Student: The target is UPF0235 protein Mthe_1512 from Methanothrix: MKSLIVNFLSQCCEYAVVKTLDDAIERHPDGVVLHIDVIPGSSELVVPAGFNAWRGSIEVRLTERADKGKANRQLLQEISRAFGLTQGDVEIMSGHRSQRKVVLMRGIDAESVLAALRRSIR

The starting nanobody, numbered sequentially along its chain, is: EVKLVESGGGLVQPGGSLRLSCAASGSSVILIDMGWYRQTPGKQRDLVADIGRRGITLYGDSVKGRFTISRDNTKNTVYLQMNSLKPEDTAVYYCYGYASDDNDYWGQGTQVTVSS

Computed backbone of the complex, before any changes:
Amino acid sequence: MKSLIVNFLSQCCEYAVVKTLDDAIERHPDGVVLHIDVIPGSSELVVPAGFNAWRGSIEVRLTERADKGKANRQLLQEISRAFGLTQGDVEIMSGHRSQRKVVLMRGIDAESVLAALRRSIR
Amino acid sequence: EVKLVESGGGLVQPGGSLRLSCAASGSSVILIDMGWYRQTPGKQRDLVADIGRRGITLYGDSVKGRFTISRDNTKNTVYLQMNSLKPEDTAVYYCYGYASDDNDYWGQGTQVTVSS
Repeated sequence: MKSLIVNFLSQCCEYAVVKTLDDAIERHPDGVVLHIDVIPGSSELVVPAGFNAWRGSIEVRLTERADKGKANRQLLQEISRAFGLTQGDVEIMSGHRSQRKVVLMRGIDAESVLAALRRSIR
Repeated sequence: EVKLVESGGGLVQPGGSLRLSCAASGSSVILIDMGWYRQTPGKQRDLVADIGRRGITLYGDSVKGRFTISRDNTKNTVYLQMNSLKPEDTAVYYCYGYASDDNDYWGQGTQVTVSS
């Protein structure tokens, strides 16, 4: 009875995992890695556009289409602008052809990235 | 022109493991991203895992923590270790490569079936 009750409560009260802004970034030897969800071909350029609490990623809206790397180039430009970096310091590390991307920002620390995200997203 | 050849698919019991391999061969283009997508009948291909040249990984939501992608750049080979397999992992798994010529390359697919 106690074992069934504990197991039942565990299943009924299974906590939904909600991510925070900390989950969207990772430390890297060269800087900070940022997890991104891209919406290309939007009517508005919004970087950052929000936070996806289910995935732990930063949402961005780009005006360039996902065509011959145009959206990727715009993404790198806008991330470098948002964090005060040069474009050479921002690199896509995986997901070049995915709407989900992992981006390295060189020469910046995690605390600075979090502060900037909190100001921009709330 | 790049050719991707998958291996390692098959039938496995729930809770079991499989390891997929995909070897790339062909011309002088460089594979920037390599990875795996999966597809069930009537549905679009879904991201399973992606890995860049420097080893940075990206996982689909339903496989994170259970699957591990890795690559050997000297062999142009990508691997997918699939642990704690569930019936919902049953699909055709396609090797994927994004190359320096800005083209996407796909393998022919390998069936993974998770059934008791």

How does it sit?

Tutor: It straddles a target strand and the adjoining loop. Binder D33 and D50 hydrogen-bond to that loop's backbone, while I56 and L58 rest against target V102. Binder D61 forms salt bridges with target R55 and R100, and D104 with target R97. All structures and outcomes here are computed predictions, not laboratory measurements.

Student: True or false: the D104W variant binds less tightly than the starting design.

Tutor: True, it is predicted to bind far less tightly. Tryptophan cannot replace the aspartate's salt bridge to target R97, and its bulk may fit poorly. No reliable pose emerges to check either explanation. The start remains our baseline, the design each variant builds on.

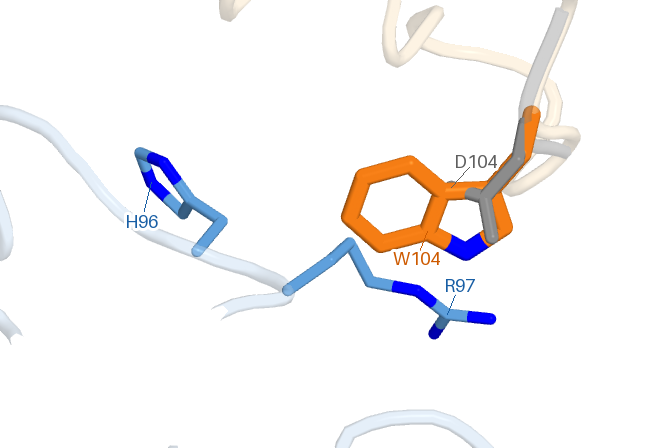
D104W laid onto the earlier pose near target H96 and R97, with the old side chain gray, the new orange and target residues blue. The close-ups each come from a single predicted structure, whose polar contacts are dashed; only those that persist from model to model count as bonds in the text.

Student: Estimate whether L58Y with Y98V improves, impairs or maintains binding.

Tutor: Likely impairs, severely. Binder L58 lies against target R100 and V102, and Y98 against target H96. Enlarging one and shrinking the other could spoil both fits, but the variant has no dependable pose, and the effects cannot be separated.

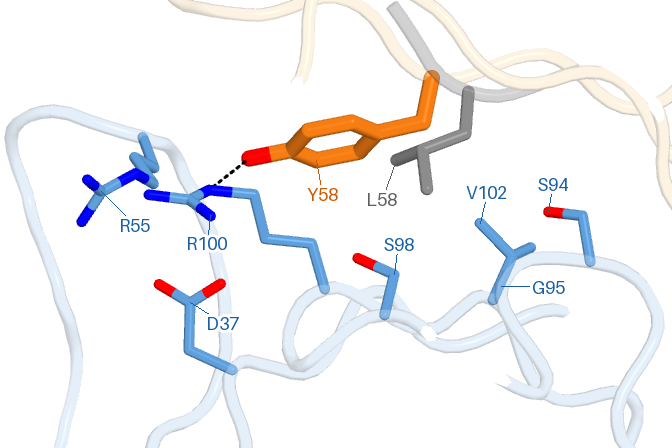
L58Y near target S94, R100 and V102.

Student: If R53K were adopted, would it be worth keeping?

Tutor: Yes, predicted binding improves, so it enters the baseline. Neither positive side chain holds a steady target contact from this CDR2 position, which leaves the gain unexplained.

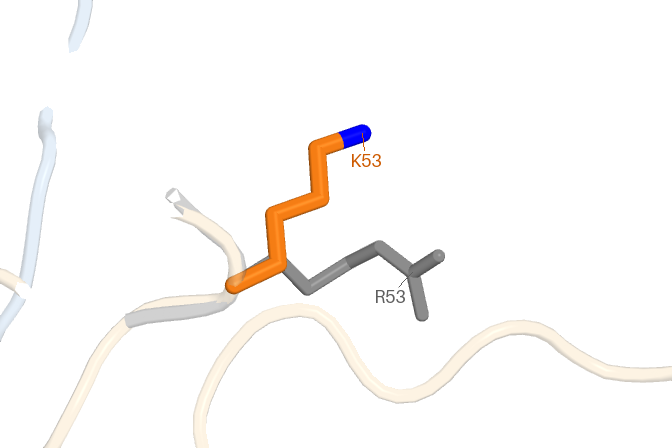
R53K, with no target residue close enough to draw.

Student: Would ordering Y59F give me a better binder?

Tutor: No, an equivalent one is expected, and Y59 stays. This CDR2 residue hydrogen-bonds to target R100 through its backbone, so the bond survives removal of the side-chain hydroxyl.

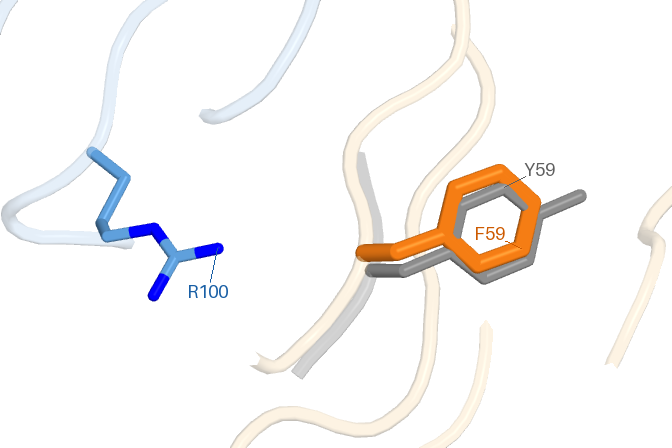
Y59F beside target R100.

Student: True or false: the D104E variant binds less tightly than the baseline.

Tutor: False; it is predicted to bind more tightly and becomes the baseline. Both acids lie against target R97 and form a salt bridge. Glutamate's extra carbon may let CDR3 make that pairing more comfortably.

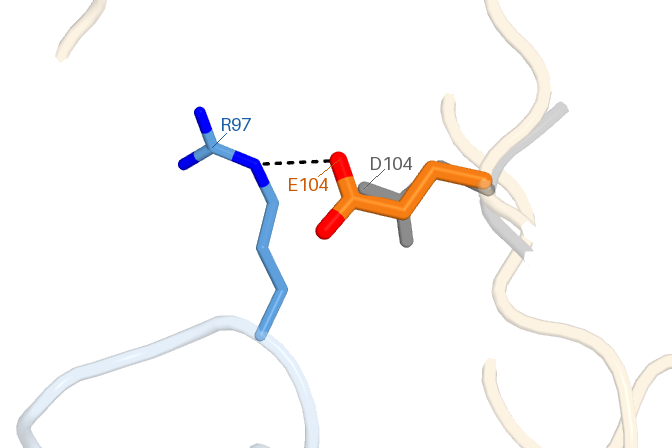
D104E beside target R97.

Student: What is your estimate for T57W: improved, impaired or maintained binding?

Tutor: Likely impaired. Threonine and tryptophan both merely graze target S94 and V102, so the contacts offer no explanation. Threonine might support the shape of CDR2 better.

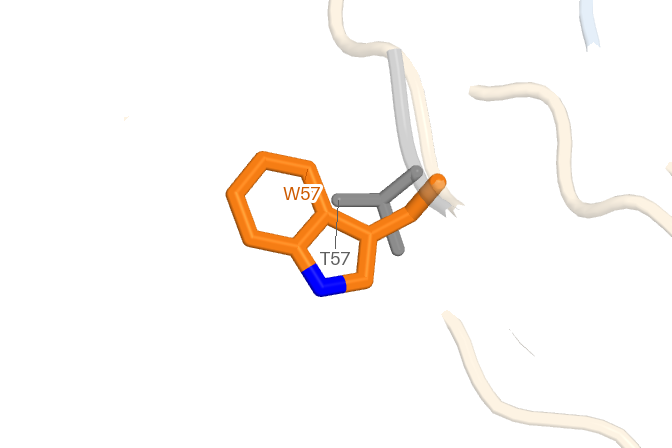
T57W, with no target residue close enough to draw.

Student: Would L31Q with E104D be worth keeping?

Tutor: No, modelled binding declines. Position 31 in CDR1 has no steady contact either way, and D104 still pairs with target R97. Elsewhere, binder I32 loses target H96, and D102 loses target K68 and G69. Undoing the helpful glutamate probably contributes, though L31Q may too.

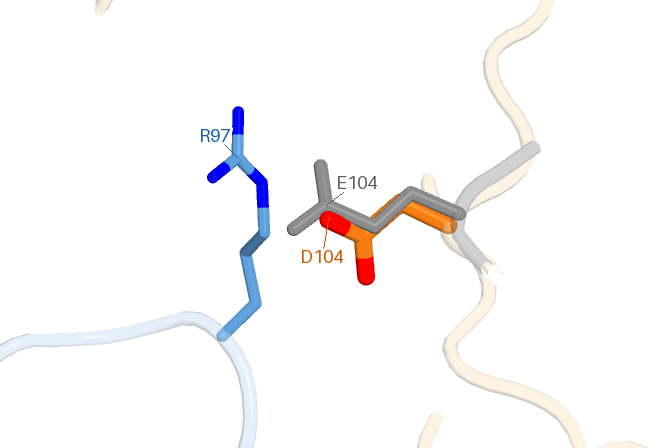
E104D beside target R97.

Student: Would ordering Y59N with D102F get me a better binder?

Tutor: No, a worse one is predicted. N59 retains the backbone bond to target R100. In CDR3, F102 still touches target K68 and G69 but cannot form the salt bridge to target R73, and binder N103 loses its hydrogen bond to K68. Either mutation could be responsible.

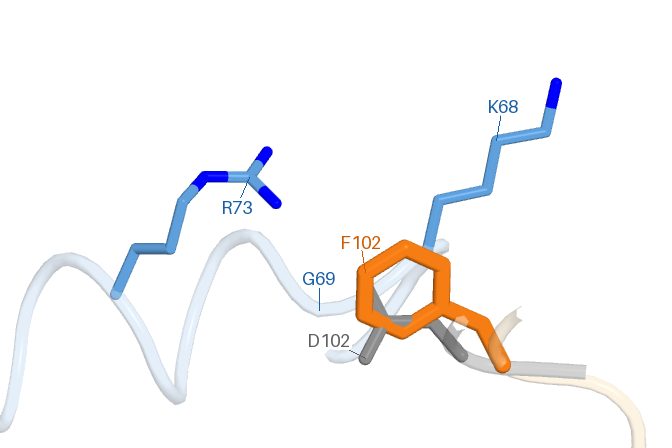
D102F near target K68, G69 and R73.

Student: True or false: combining R54E and L58I weakens binding.

Tutor: False; predicted binding tightens, and both join the baseline. Position 54 gives up a salt bridge to target E91 but escapes the like charge of target R106. It now hydrogen-bonds to target H28, although near the target's acidic D30, while binder K53 takes over E91. Where L58 touches only target R100 in the preceding baseline, I58 also reaches S94, K101 and V102. Better charge placement, better packing or both could explain the gain.

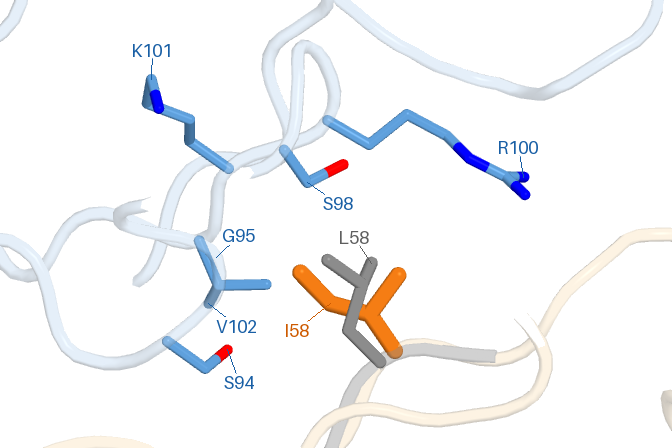
L58I among target S94, R100, K101 and V102.

Student: Estimate the effect of I32L, I56Y and A99S together.

Tutor: They likely improve binding, and all three carry forward. L32 keeps the contact with target H96, and position 99 still has no steady partner. Y56 retains target M93 and V102 while trading S94 for V33, so its ring may cover this hydrophobic patch better. Binder E54 also leaves target D30, though K53 approaches the like charge of target R106. No mutation can be credited alone.

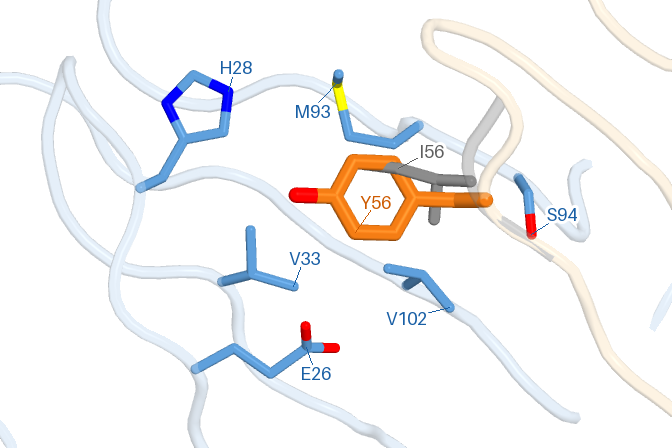
I56Y near target V33, M93 and V102.

Student: If I adopted L32A and D33G, would they be worth keeping?

Tutor: No, computed binding declines. Both shortened CDR1 residues only brush target H96. Glycine loses the aspartate's hydrogen bonds to that histidine and to the target backbone at G95 and H96. Binder K53 also loses its backbone pairing with target M93, suggesting the disturbance spreads into CDR2.

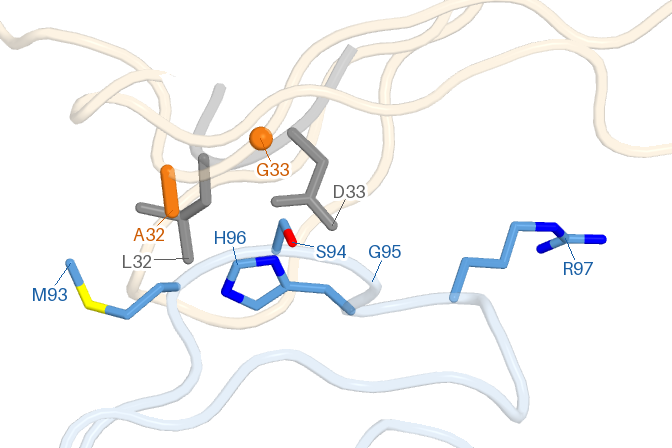
D33G and L32A near target M93, G95 and H96.

Student: Would D102N give me a better binder than I have now?

Tutor: No, a roughly equal one is predicted, so D102 stays. The neutral amide keeps target K68 but loses G69 and the R73 salt bridge, and binder N103 loses its bond to K68. Those bonds therefore seem dispensable, and their loss alone probably doesn't explain the Y59N and D102F result.

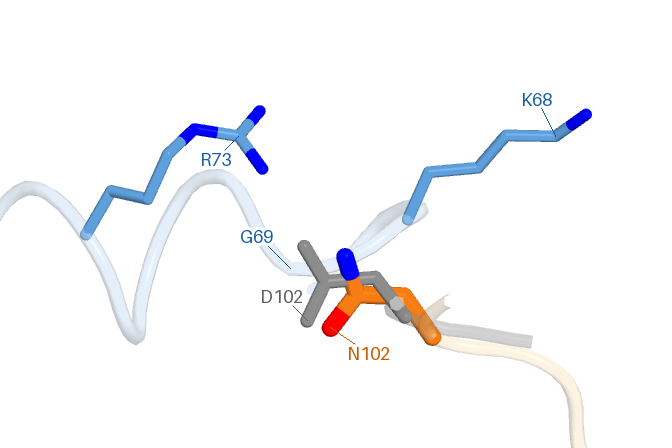
D102N near target K68, G69 and R73.

Student: True or false: the variant with Y98G and N103D binds less tightly.

Tutor: True, according to the prediction. Y98 leans on target H96 and N103 hydrogen-bonds to target K68, whereas neither replacement holds a steady contact. Since D102N sheds the K68 bond harmlessly, I suspect the missing ring, though the added charge in CDR3 could matter too.

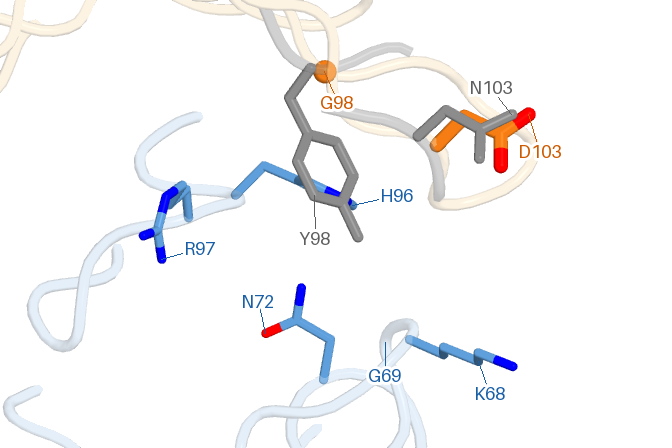
Y98G and N103D near target K68, H96 and R97.

Student: Does D102E improve, impair or maintain binding?

Tutor: Likely maintains, leaving the baseline unchanged. Glutamate keeps the salt bridge to target R73 but stops packing against K68 and G69, and binder N103 again loses its hydrogen bond. The lengthening that helps at 104 brings no evident benefit here.

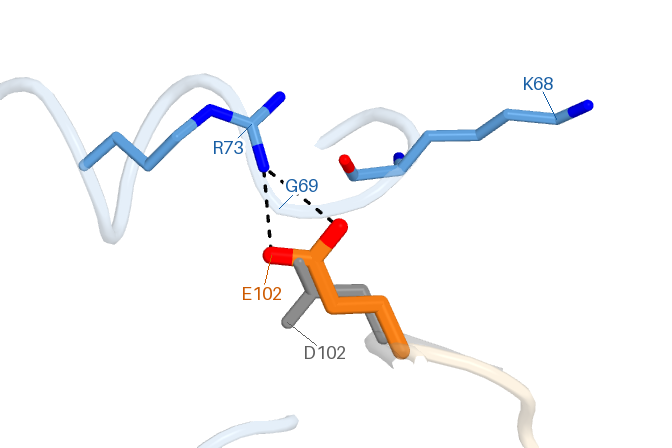
D102E near target K68, G69 and R73.

Student: Would D50Q with Y56F be worth adopting?

Tutor: No, predicted binding falls. D50 hydrogen-bonds to the backbone of target G95, whereas Q50 only skims that loop. F56 keeps the tyrosine's hydrophobic partners and adds a backbone bond to target S94. That points toward losing the short acid as the cost, although neither mutation is tested alone.

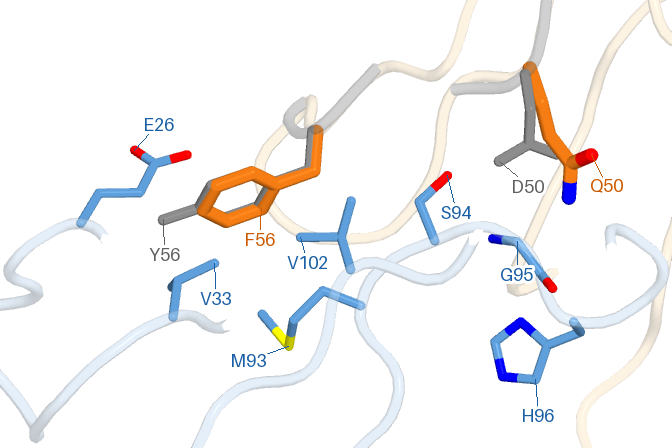
Y56F and D50Q near target V33, M93, G95 and V102.

Student: Would ordering T57N give me a better binder?

Tutor: No, a far worse one is expected. Threonine's faint contacts disappear, and although Y56 gains a backbone bond, binder L32, D33 and K53 lose packing against target H96, S94 and E91, respectively. Together with T57W, this suggests that threonine, which favors strand conformations, helps position the contacting residues.

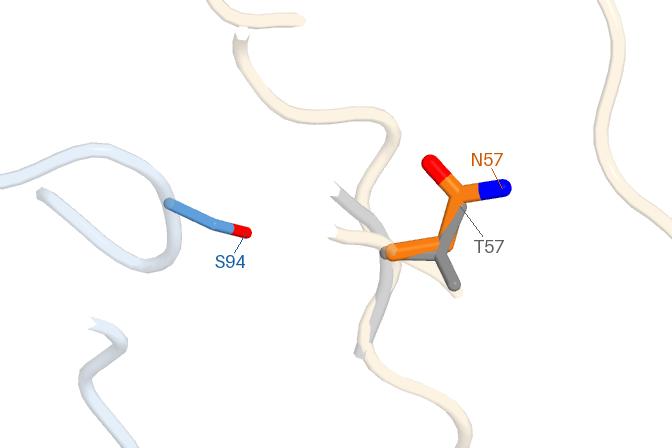
T57N beside target S94.

Student: True or false: G52R with Y96W binds less tightly than the baseline.

Tutor: True, and the predicted loss is large. Binder G52 sits at the edge of contact with target M93 and S94, as binder Y96 does with target R97. Larger residues may lack room, but without a trustworthy pose that remains a guess.

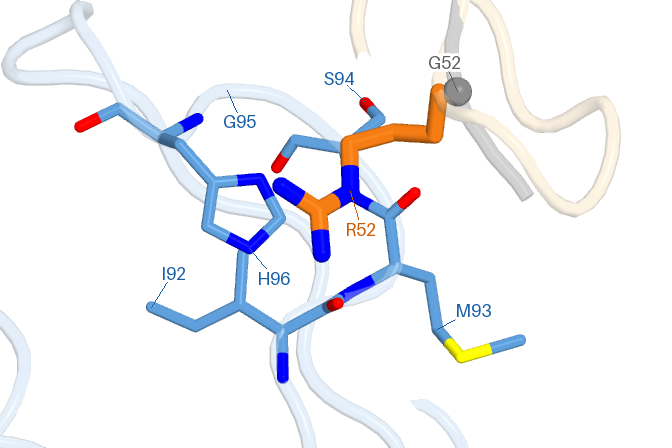
G52R laid onto the earlier pose near target M93, S94 and G95.

Student: Estimate whether I58E improves, impairs or maintains binding.

Tutor: Likely impairs, greatly. Glutamate gains a salt bridge to target R100 but loses isoleucine's packing against target S94, K101 and V102. The charge pair apparently cannot compensate for a snug hydrophobic fit.

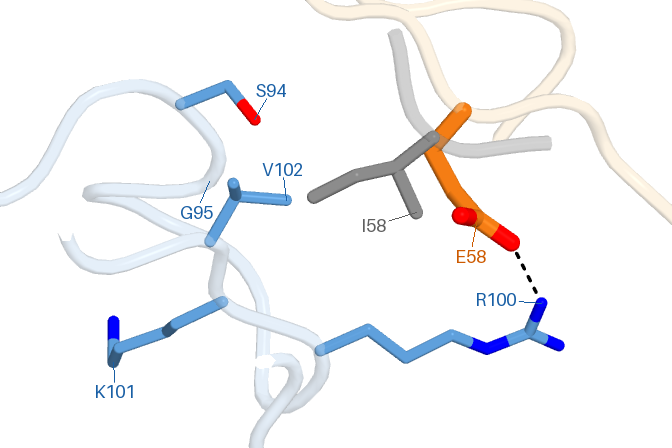
I58E among target S94, R100, K101 and V102.

Student: Which design comes out best overall?

Tutor: The one carrying I32L, R53K, R54E, I56Y, L58I, A99S and D104E. It is predicted to bind far better than the start, with a confidently modelled interface. Its sequence is: EVKLVESGGGLVQPGGSLRLSCAASGSSVILLDMGWYRQTPGKQRDLVADIGKEGYTIYGDSVKGRFTISRDNTKNTVYLQMNSLKPEDTAVYYCYGYSSDDNEYWGQGTQVTVSS

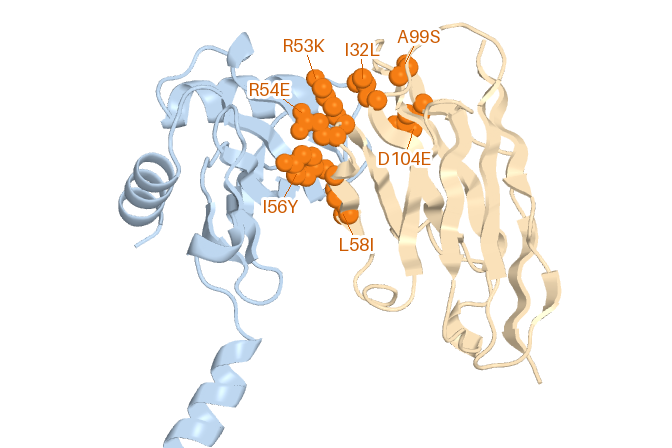
The final complex, with the target pale blue, the binder pale orange and side chains that differ from the start as orange spheres.

Student: So what does this target want from a binder?

Tutor: The predictions favor short acids at binder 33 and 50 to hydrogen-bond with the target's G95–H96 loop, L32 and Y98 against that histidine, and glutamate at 104 for target R97. In CDR2, they favor an aromatic ring at 56 over target V33, M93 and V102, and a compact, branched hydrophobe at 58. Around these, binder K53 meets target E91, E54 meets target H28, and D61 meets target R55 and R100. Several of these preferences rest on combined mutations, and D61 is never varied.

Binder position 59 tolerates phenylalanine, and 102 tolerates asparagine or glutamate. The predictions argue against tryptophan at 104, enlarging 52 and 96 together, stripping the side chains around target H96, and trading the packing at 58 for a salt bridge. They also favor leaving binder T57 alone, however little it touches.